The starting design was a 78-residue helical minibinder set against leucine-rich melanocyte differentiation-associated protein. Its fourth helix lay across the target's strands and neighbouring loops, while its second and third helices met loops alongside. All structures and binding outcomes described here were computed, with no measured affinities behind them.

Target sequence: MAGSESKVVVNETQVSYIGQDCKEIPEFLGRKFGHLAKRLDLSFNLLSSSECSVLNISKSASEAFTQSAAALITLGSLEGLKEFSSLEELILDNNLLGNDLLLPKLPHLHTLTLNKNQITELESLLDHLAEVLPSLEYLSLLGNQACPNELVSLDKDEDDYQRYRYFVLYKLPNLKFLDTRKVSKKEHKEAMERGAFMKVMKPNDSKIID

Starting binder sequence: SDGYISKFKWSDLSEKEQELFDKYNGRLWQMYIDEIREIEKEIAENPDEDNKDLRRFLKHLKNKLMNFLQFVKREAKQ

Each variant was made from, and compared with, the best design so far, called the parent. All edits were to the binder.

The first edit, Arg56→Lys, replaced a fourth-helix arginine that rested against target His110 and formed a salt bridge with Glu137. Predicted binding was essentially unchanged. Lysine kept both interactions, suggesting that either positive side chain suited this spot.

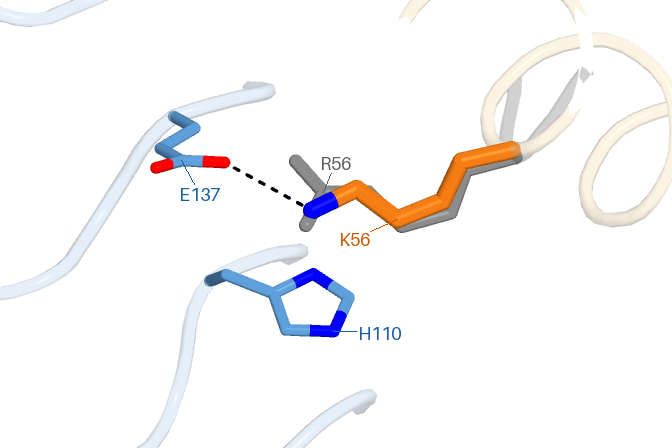
Arg56→Lys beside target His110 and Glu137, with the old side chain in gray, the new one in orange and target residues in blue. These views use one predicted model apiece and draw its polar contacts as dashes; the text counts only contacts that most of the models share.

One turn along, His60→Phe altered a residue that hydrogen-bonded to target Glu89 and touched Thr111 and Tyr138. The calculation showed no real preference. Phenylalanine gave up the hydrogen bond but spread across the strands to Ile91 and Thr113, so broader packing may have offset the lost polar contact.

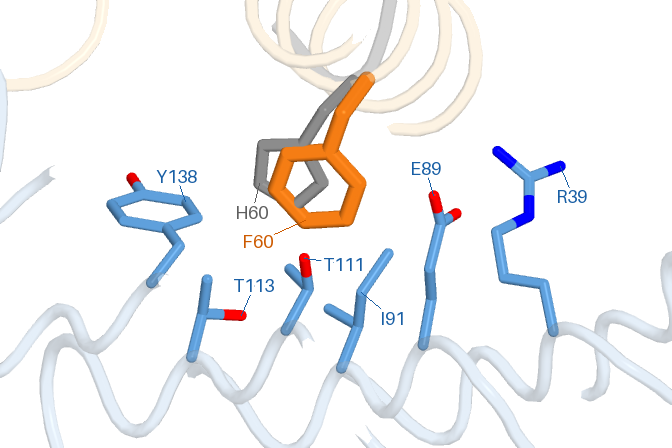
His60→Phe among target Arg39, Glu89, Ile91, Thr111, Thr113 and Tyr138.

Phe57→Ser removed a fourth-helix ring that lay against target Tyr138, Phe177 and Thr180. Affinity was expected to stay about the same. Serine reached only Phe177, and the contacts did not explain why losing so much packing was tolerated.

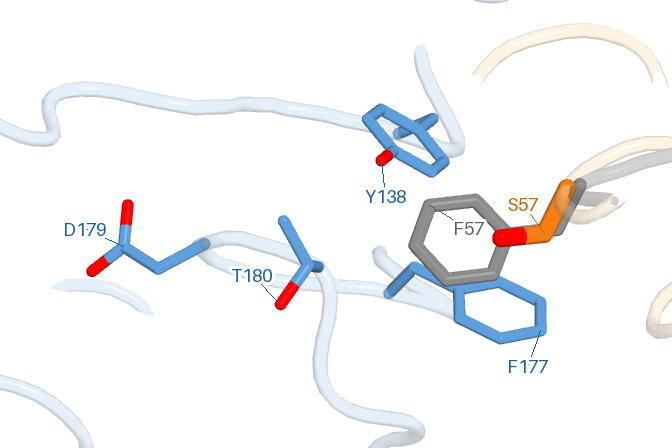
Phe57→Ser with target Tyr138, Phe177, Asp179 and Thr180.

Asn25→Gln + His60→Tyr changed a loop residue hydrogen-bonded to target Asn94, together with the histidine bonded to Glu89. The pair was predicted to weaken binding greatly. Both bonds disappeared: the glutamine leaned on target Phe44, while the tyrosine covered the strands and hydrogen-bonded to Thr113 and, through backbone, to Arg39. Losing the Asn94 bond or accommodating the tyrosine hydroxyl may have been costly, but neither edit was tested alone.

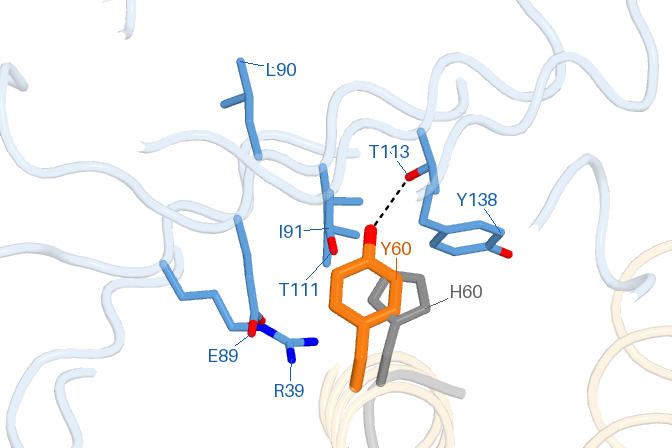
His60→Tyr among target Arg39, Glu89, Ile91, Thr111, Thr113 and Tyr138.

Late in the fourth helix, Phe71→Leu exchanged a ring that contacted target Ile18, Gly19 and Phe44. Neither a gain nor a loss was predicted. Leucine let go of Gly19 but still met Ile18 and Phe44, so a smaller hydrophobic group appeared sufficient for this patch.

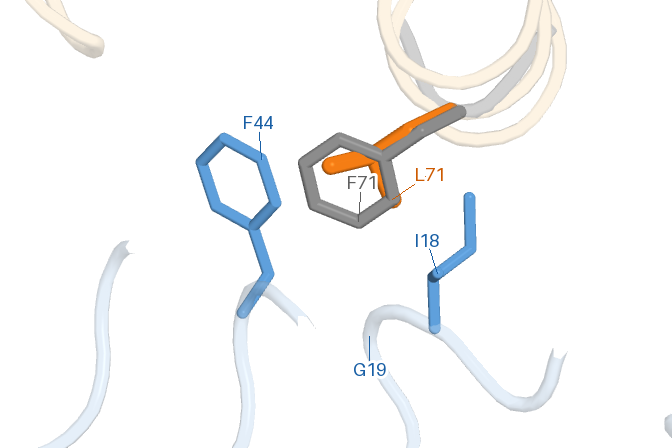
Phe71→Leu next to target Ile18, Gly19 and Phe44.

His60→Phe + Lys64→Arg revisited the histidine bonded to target Glu89 and replaced a fourth-helix lysine paired with Asp93. This variant came out level with the parent in the calculation. Phenylalanine again covered the strands, and arginine touched Ile91 and formed salt bridges to both Asp41 and Asp93. However, binder Asn67 lost its contacts with target Asp41 and Ile18, so the changes may have cancelled out.

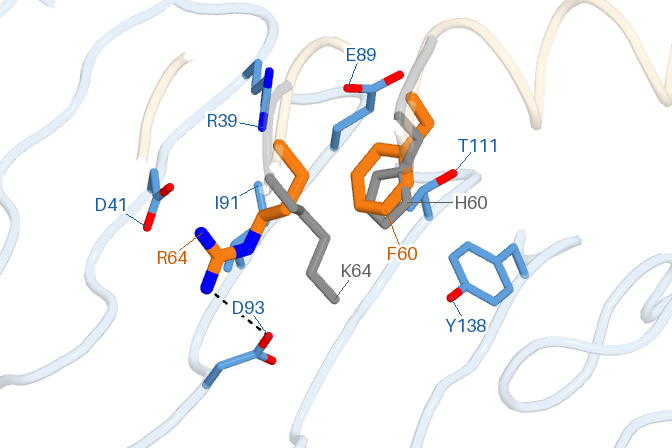
His60→Phe + Lys64→Arg facing target Arg39, Asp41, Glu89, Ile91, Asp93, Thr111 and Tyr138.

In the third helix, Met31→Tyr changed a side chain resting on target Leu151. Expected affinity hardly moved. Tyrosine retained that contact and added packing and a hydrogen bond with Glu150, a bond perhaps worth little in competition with water.

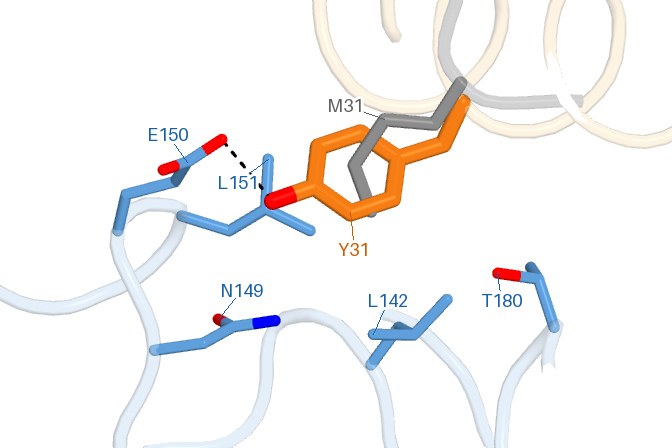
Met31→Tyr near target Leu142, Asn149, Glu150, Leu151 and Thr180.

Tyr24→Phe took the hydroxyl from a second-helix ring that sat against target Phe44. The edit was predicted to be neutral. Phenylalanine made the same contact, implying that the hydroxyl contributed little.

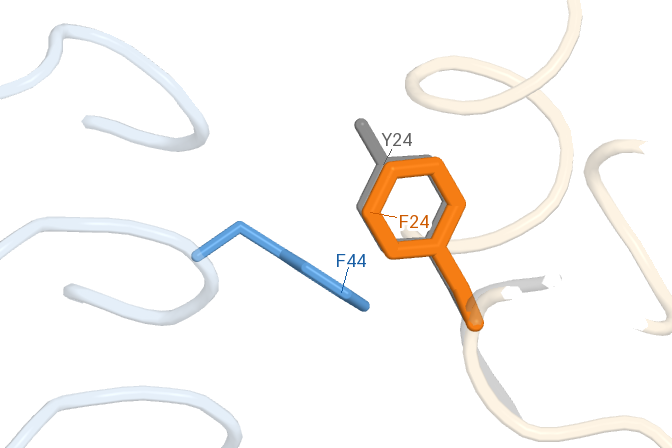
Tyr24→Phe beside target Phe44.

Asn63→Ile replaced a fourth-helix residue that only grazed target Gln14 and Arg39. It was predicted to strengthen binding, and the variant became the parent. Isoleucine settled against Arg39, plausibly because a nonpolar group suits the hydrocarbon stem of arginine. Elsewhere, binder His60 gained contact with target Ile91, while binder Leu28 and Phe57 drew away from target Leu142 and Thr180, respectively.

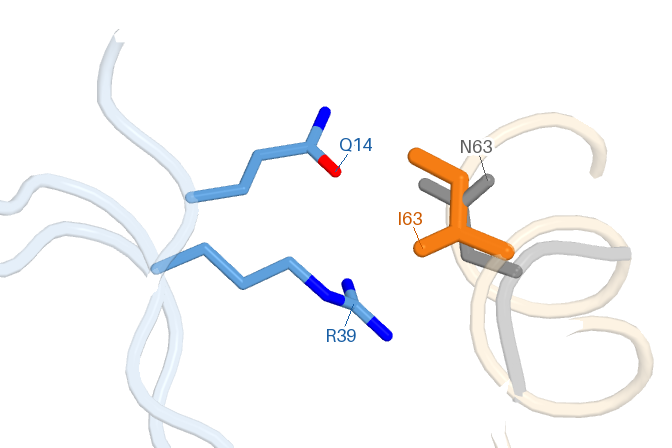
Asn63→Ile with target Gln14 and Arg39.

Trp29→Met altered a third-helix position that had no consistent contact with the target. The calculation favored it, and it was carried forward with Ile63. Methionine also stayed off the target, but binder Arg27 now met target Leu151, and binder Leu28 and Met31 met Leu142, which binder Tyr32 released. Removing the bulky ring may have let the helix sit better against these leucines.

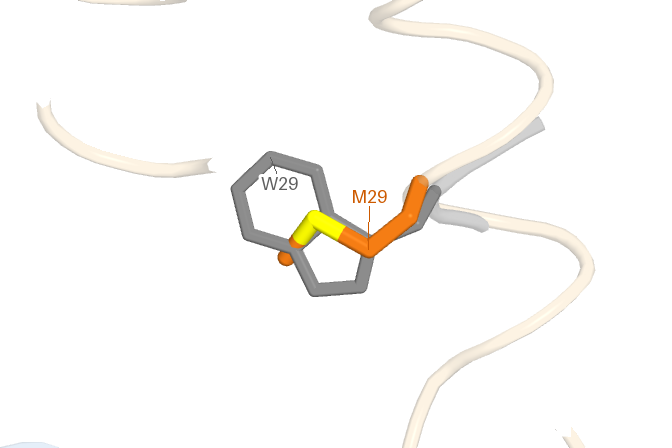
Trp29→Met, with no target residue near enough to be drawn.

Arg27→Pro removed a third-helix side chain that, in this parent, touched target Leu151 and hydrogen-bonded to the backbone of Glu150. Modelled binding held steady, and the parent was kept. Proline merely brushed Leu151, suggesting that the arginine's contacts were dispensable.

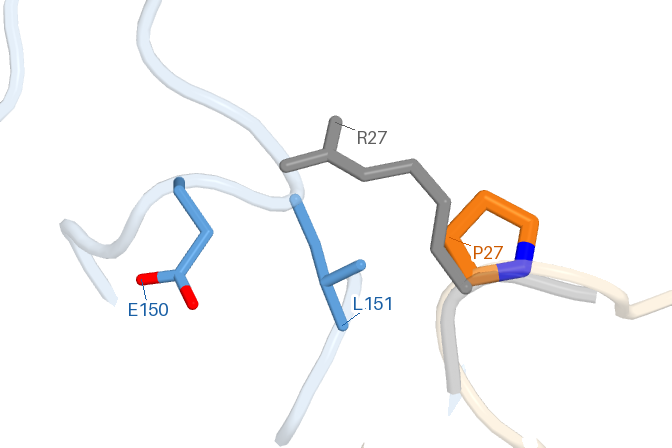
Arg27→Pro near target Glu150 and Leu151.

Arg74→Ser shortened a fourth-helix residue hydrogen-bonded to the backbone of target Ile18. No appreciable change in affinity was predicted. Serine made no lasting contact, so this peripheral bond from a flexible side chain probably added little.

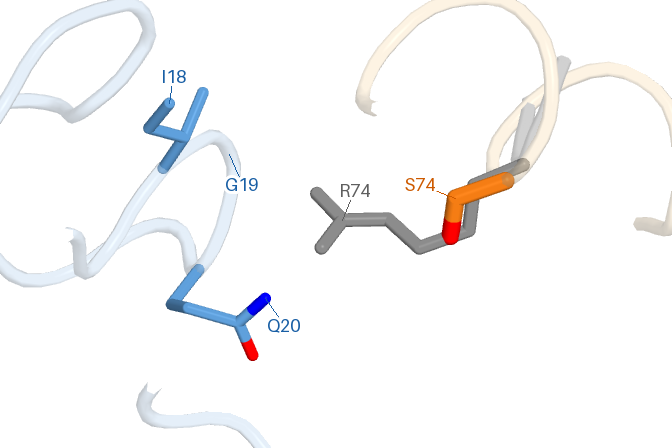
Arg74→Ser near target Ile18, Gly19 and Gln20.

Phe57→Leu returned to the ring that, in the current parent, contacted target Tyr138, Phe177 and Thr180. The result was a predicted loss. Leucine kept the aromatic neighbours but no longer reached Thr180. Reduced packing alone was not a sufficient explanation, since serine had shed more without penalty, albeit in an earlier parent.

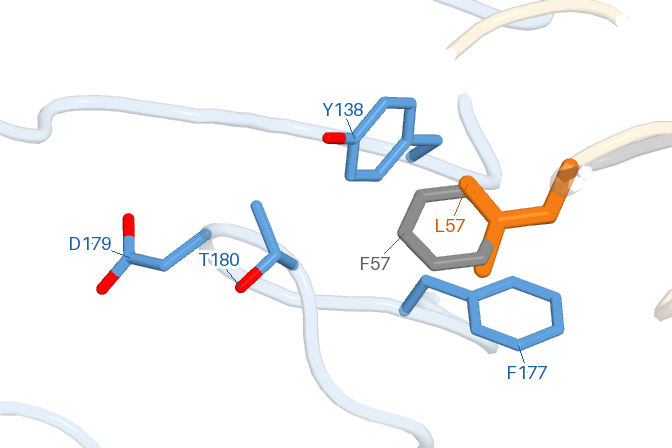
Phe57→Leu with target Tyr138, Phe177, Asp179 and Thr180.

Tyr24→Asp + His60→Asp replaced two rings with acids. The tyrosine had touched target Phe44 and made a backbone hydrogen bond with Lys116, while the histidine had bonded to Arg39 and Glu89 and lain against Thr111 and Tyr138. The combination was expected to reduce affinity. Binder Asp24 and Asp60 formed salt bridges with target Lys116 and Arg39, respectively, but the ring contacts vanished and Asp60 sat near the negative Glu89. Lost packing and repulsion probably outweighed the new charge pairs, though each edit's share was unresolved.

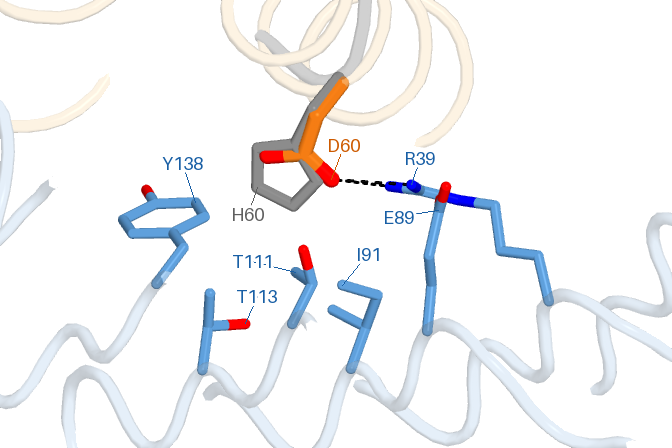
His60→Asp among target Arg39, Glu89, Ile91, Thr111, Thr113 and Tyr138.

Trp10→Lys + Lys64→Ser changed a loop residue with no stable target contact and the lysine that now touched target Ile91, paired with Asp93 and hydrogen-bonded to Thr113. Together they were predicted to boost binding, and both were retained. Binder Lys10 remained off the interface, while Ser64 hydrogen-bonded to target Arg39. Binder Ile63 gained contact with target Gln14 and binder Asn67 bonded to Ser16, although His60 lost its bond to target Glu89. A smaller residue at position 64 may have let the helix settle, but an indirect effect from position 10 could not be excluded.

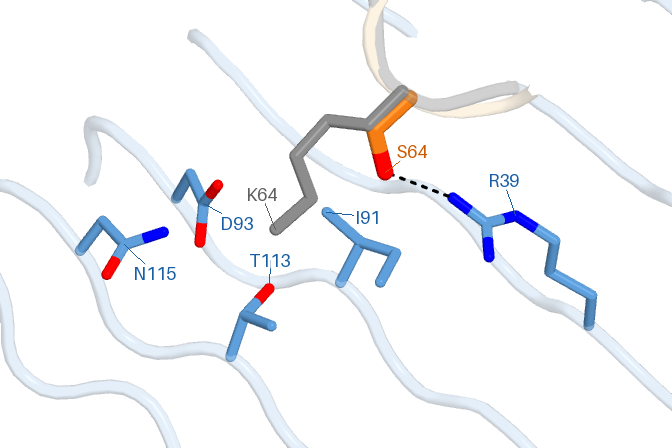
Lys64→Ser among target Arg39, Ile91, Asp93, Thr113 and Asn115.

The best design overall carried Trp10→Lys + Trp29→Met + Asn63→Ile + Lys64→Ser. The calculation strongly favored it over the start, and its interface was predicted with confidence.

Final binder sequence: SDGYISKFKKSDLSEKEQELFDKYNGRLMQMYIDEIREIEKEIAENPDEDNKDLRRFLKHLKISLMNFLQFVKREAKQ

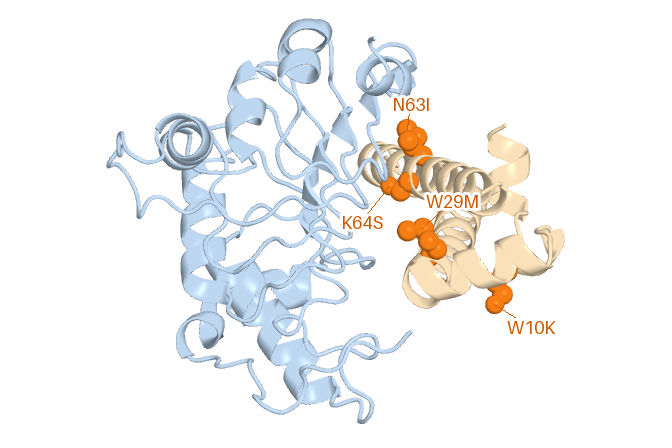
The whole final complex, with the target in pale blue, the binder in pale orange and side chains that differ from the start as orange spheres.

Against this target, the predictions favored a helix across the strands, flanked by hydrophobic contacts with the loops. On one flank, binder Tyr24, Phe68 and Phe71 gathered around target Phe44. On the other, binder Leu28 and Met31 covered target Leu142 and Leu151, and binder Leu54 and Phe57 met target Phe177. Polar links ran from binder Asn25, Tyr32 and Asn67 to target Asn94, Asn115 and Asp41, respectively, and from a positive residue at 56 to Glu137. Several of these positions were never varied, so their importance was inferred from contacts alone.

The preferred side chains were a nonpolar isoleucine at 63, methionine rather than tryptophan at 29, and a small serine at 64 together with lysine at 10. Position 60 accepted histidine or phenylalanine, 24 tyrosine or phenylalanine, and 71 phenylalanine or leucine, while the arginines at 27 and 74 were replaceable. The predictions argued against leucine at 57, against aspartates at 24 and 60 together, and most strongly against glutamine at 25 combined with tyrosine at 60. Additional hydrogen bonds or salt bridges did not by themselves ensure a predicted gain.